# Side-chain substitutions in a minibinder against Exonuclease 1

The target was Exonuclease 1, an animal DNA repair nuclease, possibly represented here by a single domain. Its site combined helices, a short strand and loops, with both nonpolar and charged side chains.

Target sequence: MGIQGLLPLLKPIQKPVSIAEDFAGQVIGVDAYCWLHKGAYGCAMELVEGKKSFIYVNYILKRVNMLLHFNVKPILVFDGSYLPSKAGQEARRRKTRQENKAKGLAFLRAGNRQQAQECFQKCVDITPEMALEVIKECRKKGVDCIVAPYEADAQLAYLMKAGIAQAIISEDSDLLVYGCQKVLYM

The starting binder had 67 residues in three helices: MSELEKLAEELIRLAERSKDKEIADLLLEQFYQSLEMAEKDPDFRKDFEKGAPNQLRNMREILRKKQ

Here is the predicted structure of the unmutated complex.
């Protein structure tokens, strides 16, 4: 009922996008979580201060470019939870982030940048805007991106099952249950 | 009409009015791809049904900020 009722509503705006059909080489699904988090870690202070930073974008693009250099087509998969909901758990996480932000600012005013950075790194969170910025830049390079409806691991498993991707880059061991094979990334 | 269908209709209306057409098109494409996959694979459909309402609500909030 629900899914079948949605297809007619969406057909007029559908654009013909087929990641696997447009690629003649090897396709690898990438769990973007680790790359996003590591990239954001390197610019935690800027992000906490509300400054616009492209360091996390460049971090990810460097790895994307490396895969493209080896004639590998990446499909970056983003967890649906990166688009946060209004949950009570969010209120608690916000309080903890505010506390660490306050500590980091105090260290920064005292001239202790190392301790300030450690505090700021504890309050880094991946926002929808950050994920969208990465997606926009990747699409400019012709790199396919998918935002999973729920968990990235289920989305990656589907790509393998459907034959769209031939391997997965992820640090999540749960993908081994789906017969996925981890690929060491760097 | 189901909650999911109502959310999808609202997303479509917001996307049509969005000043950021690149993001609007991207979000609609992402949802459509997920729906197509859910239609083809019963195991993926279980994951889609768990997350799709929240995904649509979050996409709606993104588009509202882009007005």
């Amino acid at each position: 009922m629900g899914i079948q009722g949605l297809l007619p509503l969406l057909k007029p705006i559908q654009k013909p996008v087929s990641i696997a059909e447009d690629f003649a080489g090897q396709v690898i699904g990438v769990d973007a979580y680790c790359w996003l988090h590591k990239g954001a870690y390197g610019c935690a202070m800027e992000l906490v201060e509300g400054k616009k930073s492209f360091i996390y974008v460049n971090y990810i693009l460097k790895r994307v470019n490396m895969l493209l250099h080896f004639n590998v087509k990446p499909i970056l998969v983003f967890d649906g939870s990166y688009l946060p909901s209004k949950a009570g758990q969010e209120a608690r996480r916000r309080k903890t982030r505010q506390e660490n932000k306050a500590k980091g600012l105090a260290f920064l005013r005292a001239g202790n940048r190392q301790q300030a950075q450690e505090c700021f790194q504890k309050c880094v969170d991946i926002t929808p805007e950050m994920a969208l910025e990465v997606i926009k830049e990747c699409r400019k390079k012709g790199v396919d991106c998918i935002v999973a409806p729920y968990e990235a691991d289920a989305q990656l498993a589907y790509l393998m099952k459907a034959g769209i991707a031939q391997a997965i880059i992820s640090e999540d061991s749960d993908l081994l249950v789906y017969g996925c094979q981890k690929v060491l990334y760097m | 009409m189901s909650e999911l269908e109502k959310l999808a209709e609202e997303l479509i209306r917001l996307a049509e009015r969005s000043k950021d057409k690149e993001i609007a098109d991207l979000l609609l494409e992402q949802f459509y791809q997920s729906l197509e996959m859910a239609e083809k694979d019963p195991d993926f459909r279980k994951d889609f049904e768990k997350g799709a309402p929240n995904q649509l609500r979050n996409m709606r909030e993104i588009l509202r900020k882009k007005q």

All structures and outcomes were computed predictions, not measurements. Each variant was made from the best design so far, the incumbent, and its substitutions were carried forward only if it became the new incumbent. Residues are the binder's unless assigned to the target.

1. The first variant had glutamine in place of Glu22, which grazed target Lys136, and alanine in place of Leu28, which had no stable contact. The predicted advantage went to the incumbent. No reliable pose emerged, so contacts could not explain why.

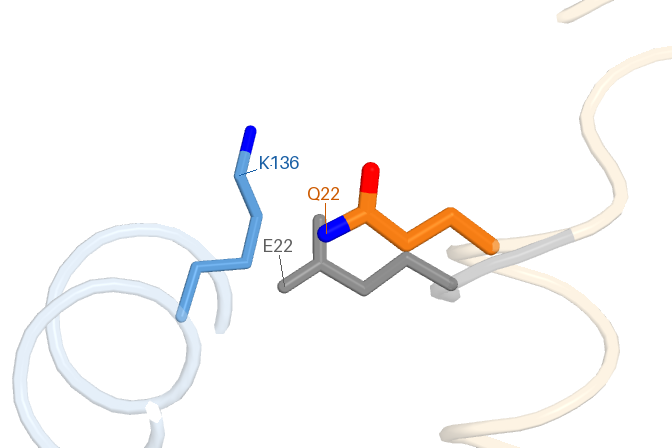
Glutamine in place of Glu22 near target Lys136, with the old side chain gray, the new one orange and target residues blue. These views use one predicted model apiece and draw its polar contacts as dashes; some don't hold up in repeat predictions, and the text doesn't count them.

2. Threonine stood in place of Glu29, which formed a salt bridge with target Arg139, and phenylalanine in place of noncontacting Met59. Predicted affinity stayed about the same. Thr29 lost the bridge while Phe59 packed against target Val147, so the changes may have offset each other.

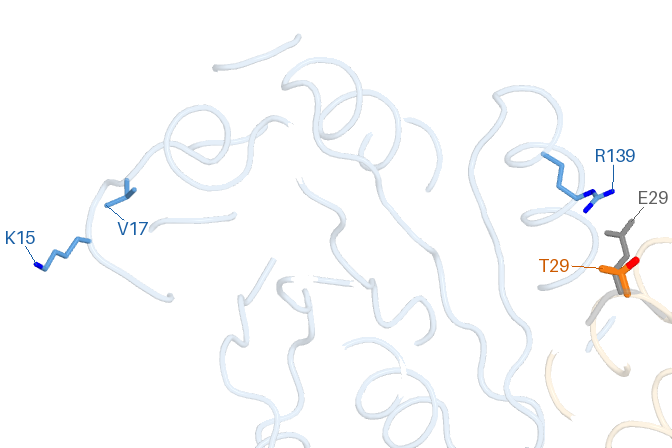
Threonine in place of Glu29, with target Lys15, Val17 and Arg139.

3. Glycine went in place of Gln30, which hydrogen-bonded to the backbone of target Cys145 and Val147, with valine and glutamine in place of noncontacting Ala8 and Phe31. Modelled binding was far worse, and the pose uncertain. Glycine probably both removed the anchor to the strand and weakened helix 2, although its effect was not isolated.

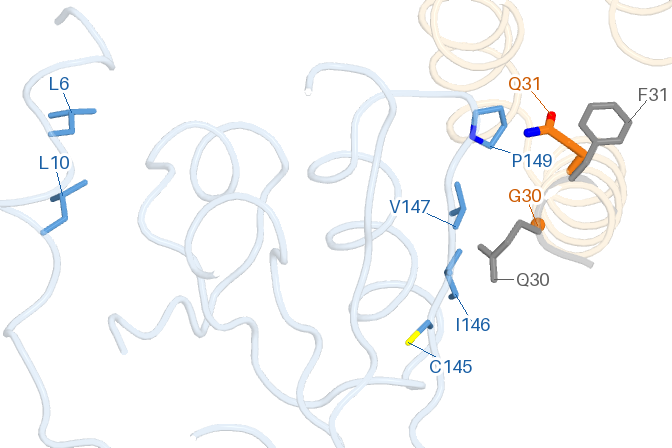
Glycine and glutamine in place of Gln30 and Phe31, with target Leu10, Cys145, Ile146 and Val147.

4. Methionine went in place of Gln33, which brushed target Ile146; tyrosine in place of Phe44, which lay against target Pro149, Ala154, Gln155 and Tyr158; and glutamine in place of Asp47, which bonded to the backbone of target Glu151, close to that residue's negative charge. The predicted hold was far tighter, and this variant became the incumbent. Met33 made only glancing contact, but Tyr44 added a hydrogen bond to target Gln155, and Gln47 kept the backbone bond while adding another to target Glu151. New bonds and relief of charge repulsion plausibly shared the credit.

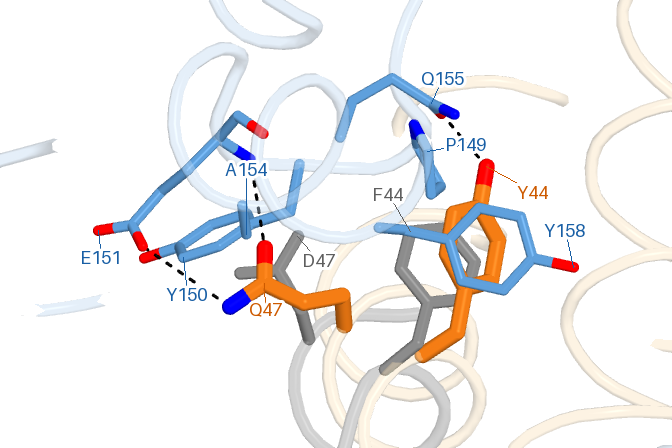
Glutamine and tyrosine in place of Asp47 and Phe44, with target Pro149, Glu151, Gln155 and Tyr158.

5. Tyrosine went in place of Glu22, which touched target Lys136; glutamate in place of Leu26, nestled among target Leu132, Ile135, Lys136 and Arg139; and methionine in place of strand-binding Gln30. The prediction was a large loss of binding. No dependable pose remained, perhaps because glutamate put charge on a partly nonpolar patch and methionine could not reproduce glutamine's hydrogen bonds.

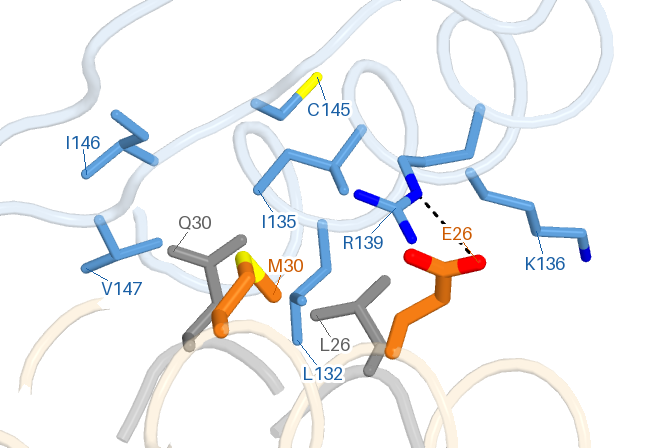
Methionine and glutamate in place of Gln30 and Leu26, with target Leu132, Ile135, Cys145 and Val147.

6. Glutamine and isoleucine stood in place of Leu26 and Leu27, both of which touched the target helix bearing Leu132. The computed effect on binding was strongly unfavorable. Ile27 kept its contact, but Gln26 lost target Leu132 and Lys136, and Ile23 and Ser34 lost packing too. Position 26 appeared to prefer a nonpolar side chain.

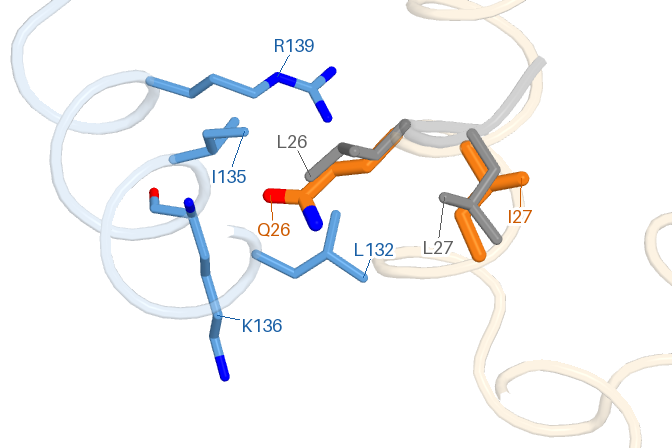
Glutamine and isoleucine in place of Leu26 and Leu27, with target Leu132, Ile135, Lys136 and Arg139.

7. Phenylalanine went in place of loop residue Asp41, which touched target Tyr158 and paired with target Lys161, and arginine in place of noncontacting Glu49. The incumbent had a large predicted advantage. The variant could not be placed reliably, and loss of the salt bridge was a plausible cause.

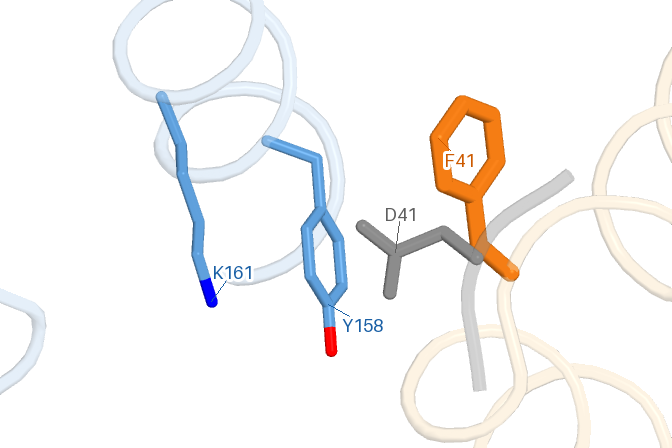
Phenylalanine in place of Asp41, with target Tyr158 and Lys161.

8. Glutamate went in place of Leu26 on the target helix, valine in place of Gln30 on the target strand, and asparagine in place of noncontacting Tyr32. Predicted affinity fell sharply, and the pose was unresolved. As in variant 5, the likely faults were a charge where nonpolar packing had been and a hydrocarbon where hydrogen bonds had been.

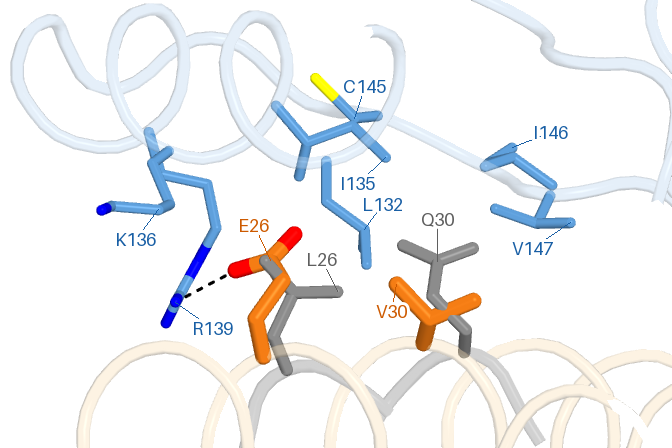
Glutamate and valine in place of Leu26 and Gln30, with target Leu132, Ile135, Cys145 and Val147.

9. Glutamate and tyrosine stood in place of Asp41 and Asp43, both salt-bridged to target Lys161, and methionine in place of noncontacting Leu4. Binding was expected to be far worse. Glu41 still touched target Tyr158 and Tyr43 met target Ala154, but both bridges vanished. Since glutamate retained the charge, side-chain length may also have mattered.

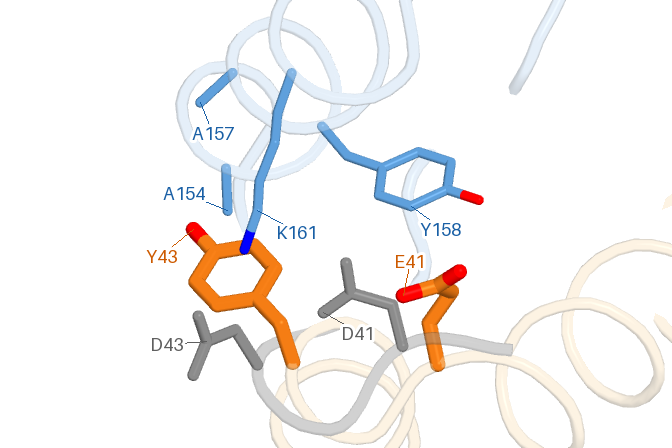
Tyrosine and glutamate in place of Asp43 and Asp41, with target Ala154, Tyr158 and Lys161.

10. Leucine went in place of Ile23, which leaned on target Lys136, and alanine in place of Gln47, which engaged target Tyr150, Glu151 and Ala154. The modelled hold was far looser. Leu23 moved to target Leu132, and Ala47 retained only target Tyr150. Losing the hydrogen bonds to target Glu151 probably contributed.

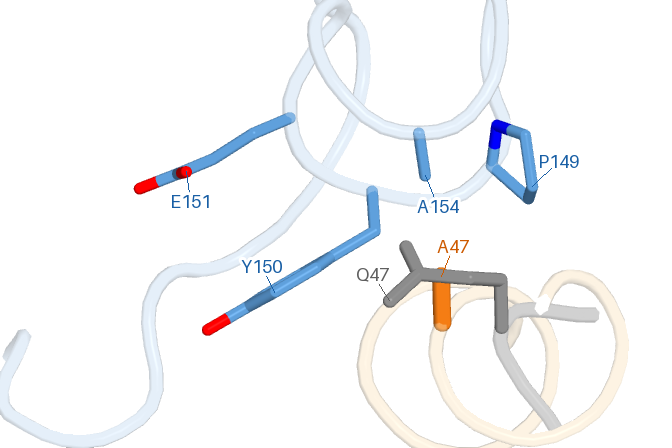
Alanine in place of Gln47, with target Tyr150, Glu151 and Ala154.

11. Isoleucine went in place of Leu26 on the target helix, and leucine in place of Ser34, which touched target Pro149. The prediction was a gain in binding, and this variant became the incumbent. Ile26 kept target Leu132, Lys136 and Arg139 but not Ile135, while Leu34 lay against target Pro149. Met37 reached target Gln155 and Asn54 bonded to the backbone of target Leu83, although Gln30 lost its packing on the strand. Leucine may have covered the nonpolar proline ring better than serine, but neither substitution was tested alone.

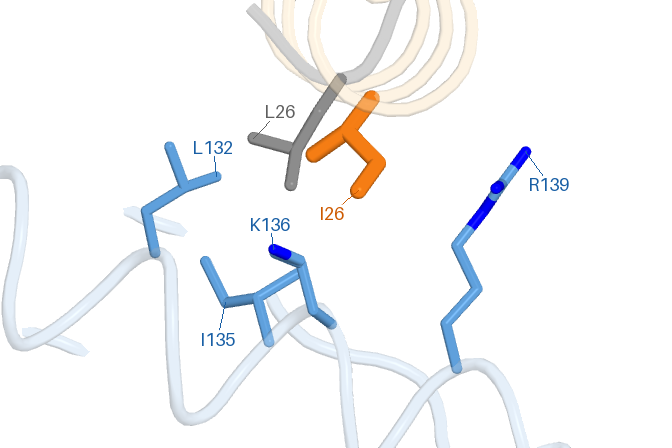
Isoleucine in place of Leu26, with target Leu132, Ile135, Lys136 and Arg139.

12. Glutamine went in place of Asp25, salt-bridged to target Lys15, and glycine in place of Tyr44, which met target Pro149, Gln155 and Tyr158. The computed effect on binding was very unfavorable. The pose shifted, Gln25 merely grazed target Arg139, and Gly44 had no lasting contact. Losing the ring and losing the bridge could each have mattered.

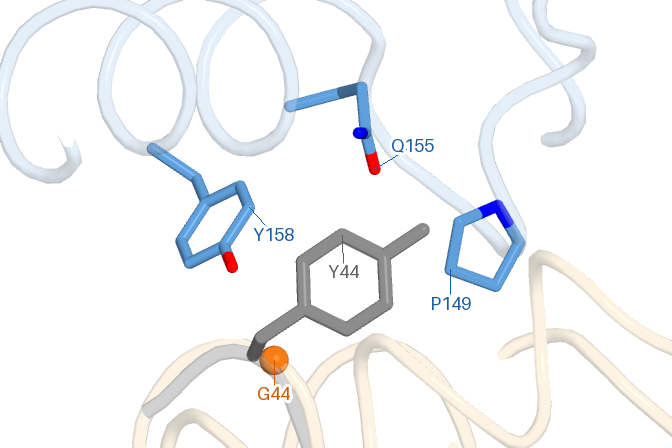
Glycine in place of Tyr44, with target Pro149, Gln155 and Tyr158.

13. Arginine and phenylalanine stood in place of Asp25 and Asp41, the partners of target Lys15 and Lys161, and tryptophan in place of Ala38, which brushed target Ile3. The predicted advantage lay heavily with the incumbent. In a shifted pose, Arg25 approached the like charge of target Arg139, and Trp38 found no partner. Phe41 packed against target Tyr158 and Ala162, apparently too little to repay the lost salt bridges.

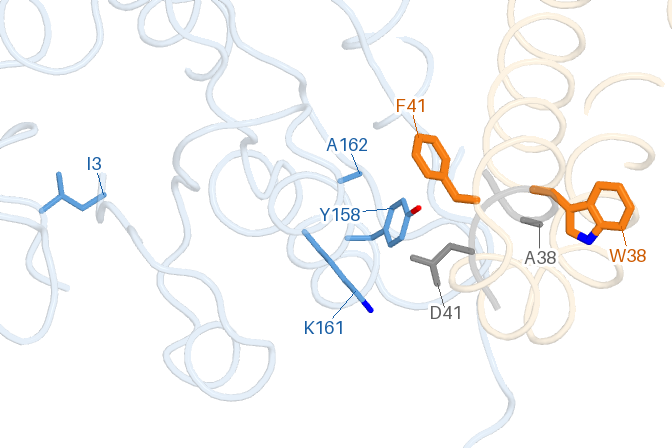
Phenylalanine and tryptophan in place of Asp41 and Ala38, with target Ile3, Tyr158, Lys161 and Ala162.

14. Valine went in place of Leu35, which packed against target Ile3, Leu6, Leu7 and Leu10; proline in place of noncontacting Glu36; and asparagine in place of Gln47, bonded to the backbone of target Glu151. Predicted affinity fell. The binder shifted, Val35 lost its packing, and Asn47 only skimmed the target. The shorter side chains probably lacked reach, and proline may have distorted helix 2.

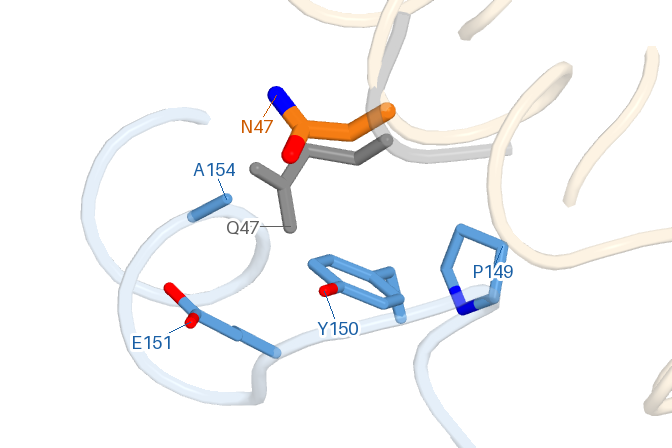
Asparagine in place of Gln47, with target Pro149, Tyr150, Glu151 and Ala154.

15. Leucine went in place of Asp25, paired with target Lys15, and alanine in place of Gly51, which lightly touched target Pro149 and Tyr150. Modelled binding was far worse. Ala51 packed against both, but the pose shifted, Leu25 lost the salt bridge and Gln47 lost its backbone bond. The missing charge, crowding by the new methyl group, or both may have been responsible.

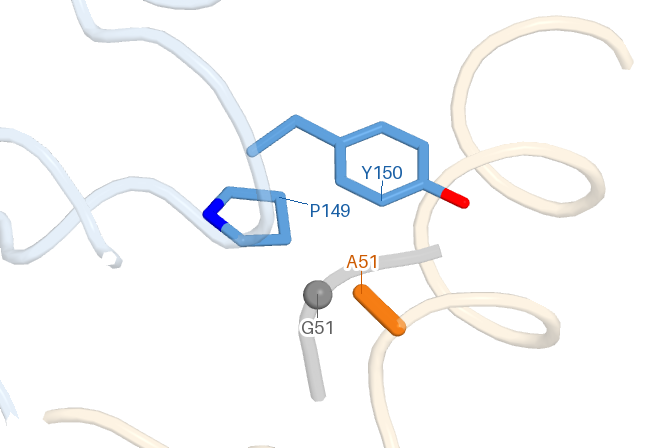
Alanine in place of Gly51, with target Pro149 and Tyr150.

16. Threonine went in place of Ile23, which touched target Leu132 and Lys136; arginine in place of noncontacting Glu36; and methionine in place of Asn58, which met target Pro128 and bonded to the backbone of target Leu83. The predicted hold stayed much as it was. In a shifted pose, Met58 kept only the proline contact and Asn54 lost its backbone bonds to the target loop. Thr23 hydrogen-bonded to target Lys136 and Ile26 reached target Ile135, perhaps compensating.

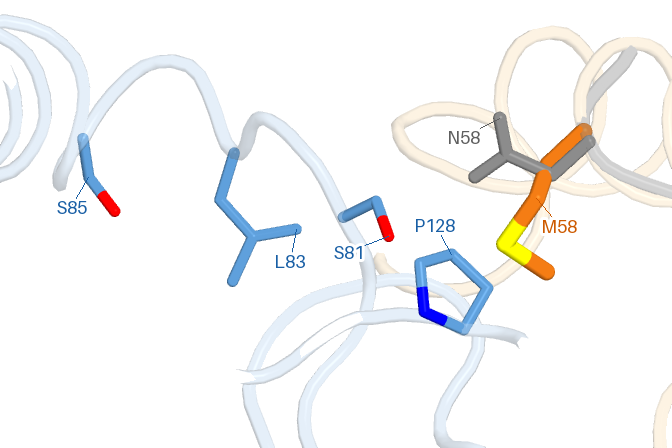
Methionine in place of Asn58, with target Leu83, Ser85 and Pro128.

The best design was variant 11, which carried Ile26, Met33, Leu34, Tyr44 and Gln47. It had a confidently modelled interface and was predicted to bind far better than the start.

Final sequence: MSELEKLAEELIRLAERSKDKEIADILLEQFYMLLEMAEKDPDYRKQFEKGAPNQLRNMREILRKKQ

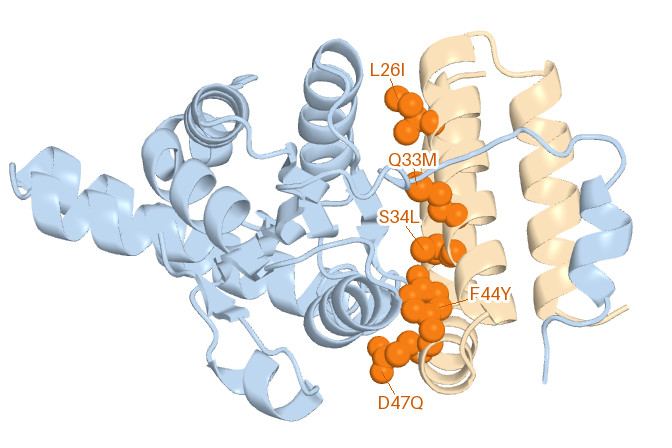
The final complex, with the target pale blue, the binder pale orange and side chains that differ from the start as orange spheres.

On helix 2, the predictions favored leucine or isoleucine at 26 against the target helix, glutamine at 30 to bond to the target strand, and leucines at 34 and 35 against target Pro149 and the target's N-terminal nonpolar patch. On helix 3, they favored tyrosine at 44 beside target Gln155 and glutamine at 47 beside target Glu151. Aspartates at 25, 41 and 43 complemented target Lys15 and Lys161. The predictions disfavored variants that made position 26 polar, replaced Gln30 or those aspartates, or shortened the side chains at 35, 44 or 47. Because substitutions always came in groups, each preference remained an inference.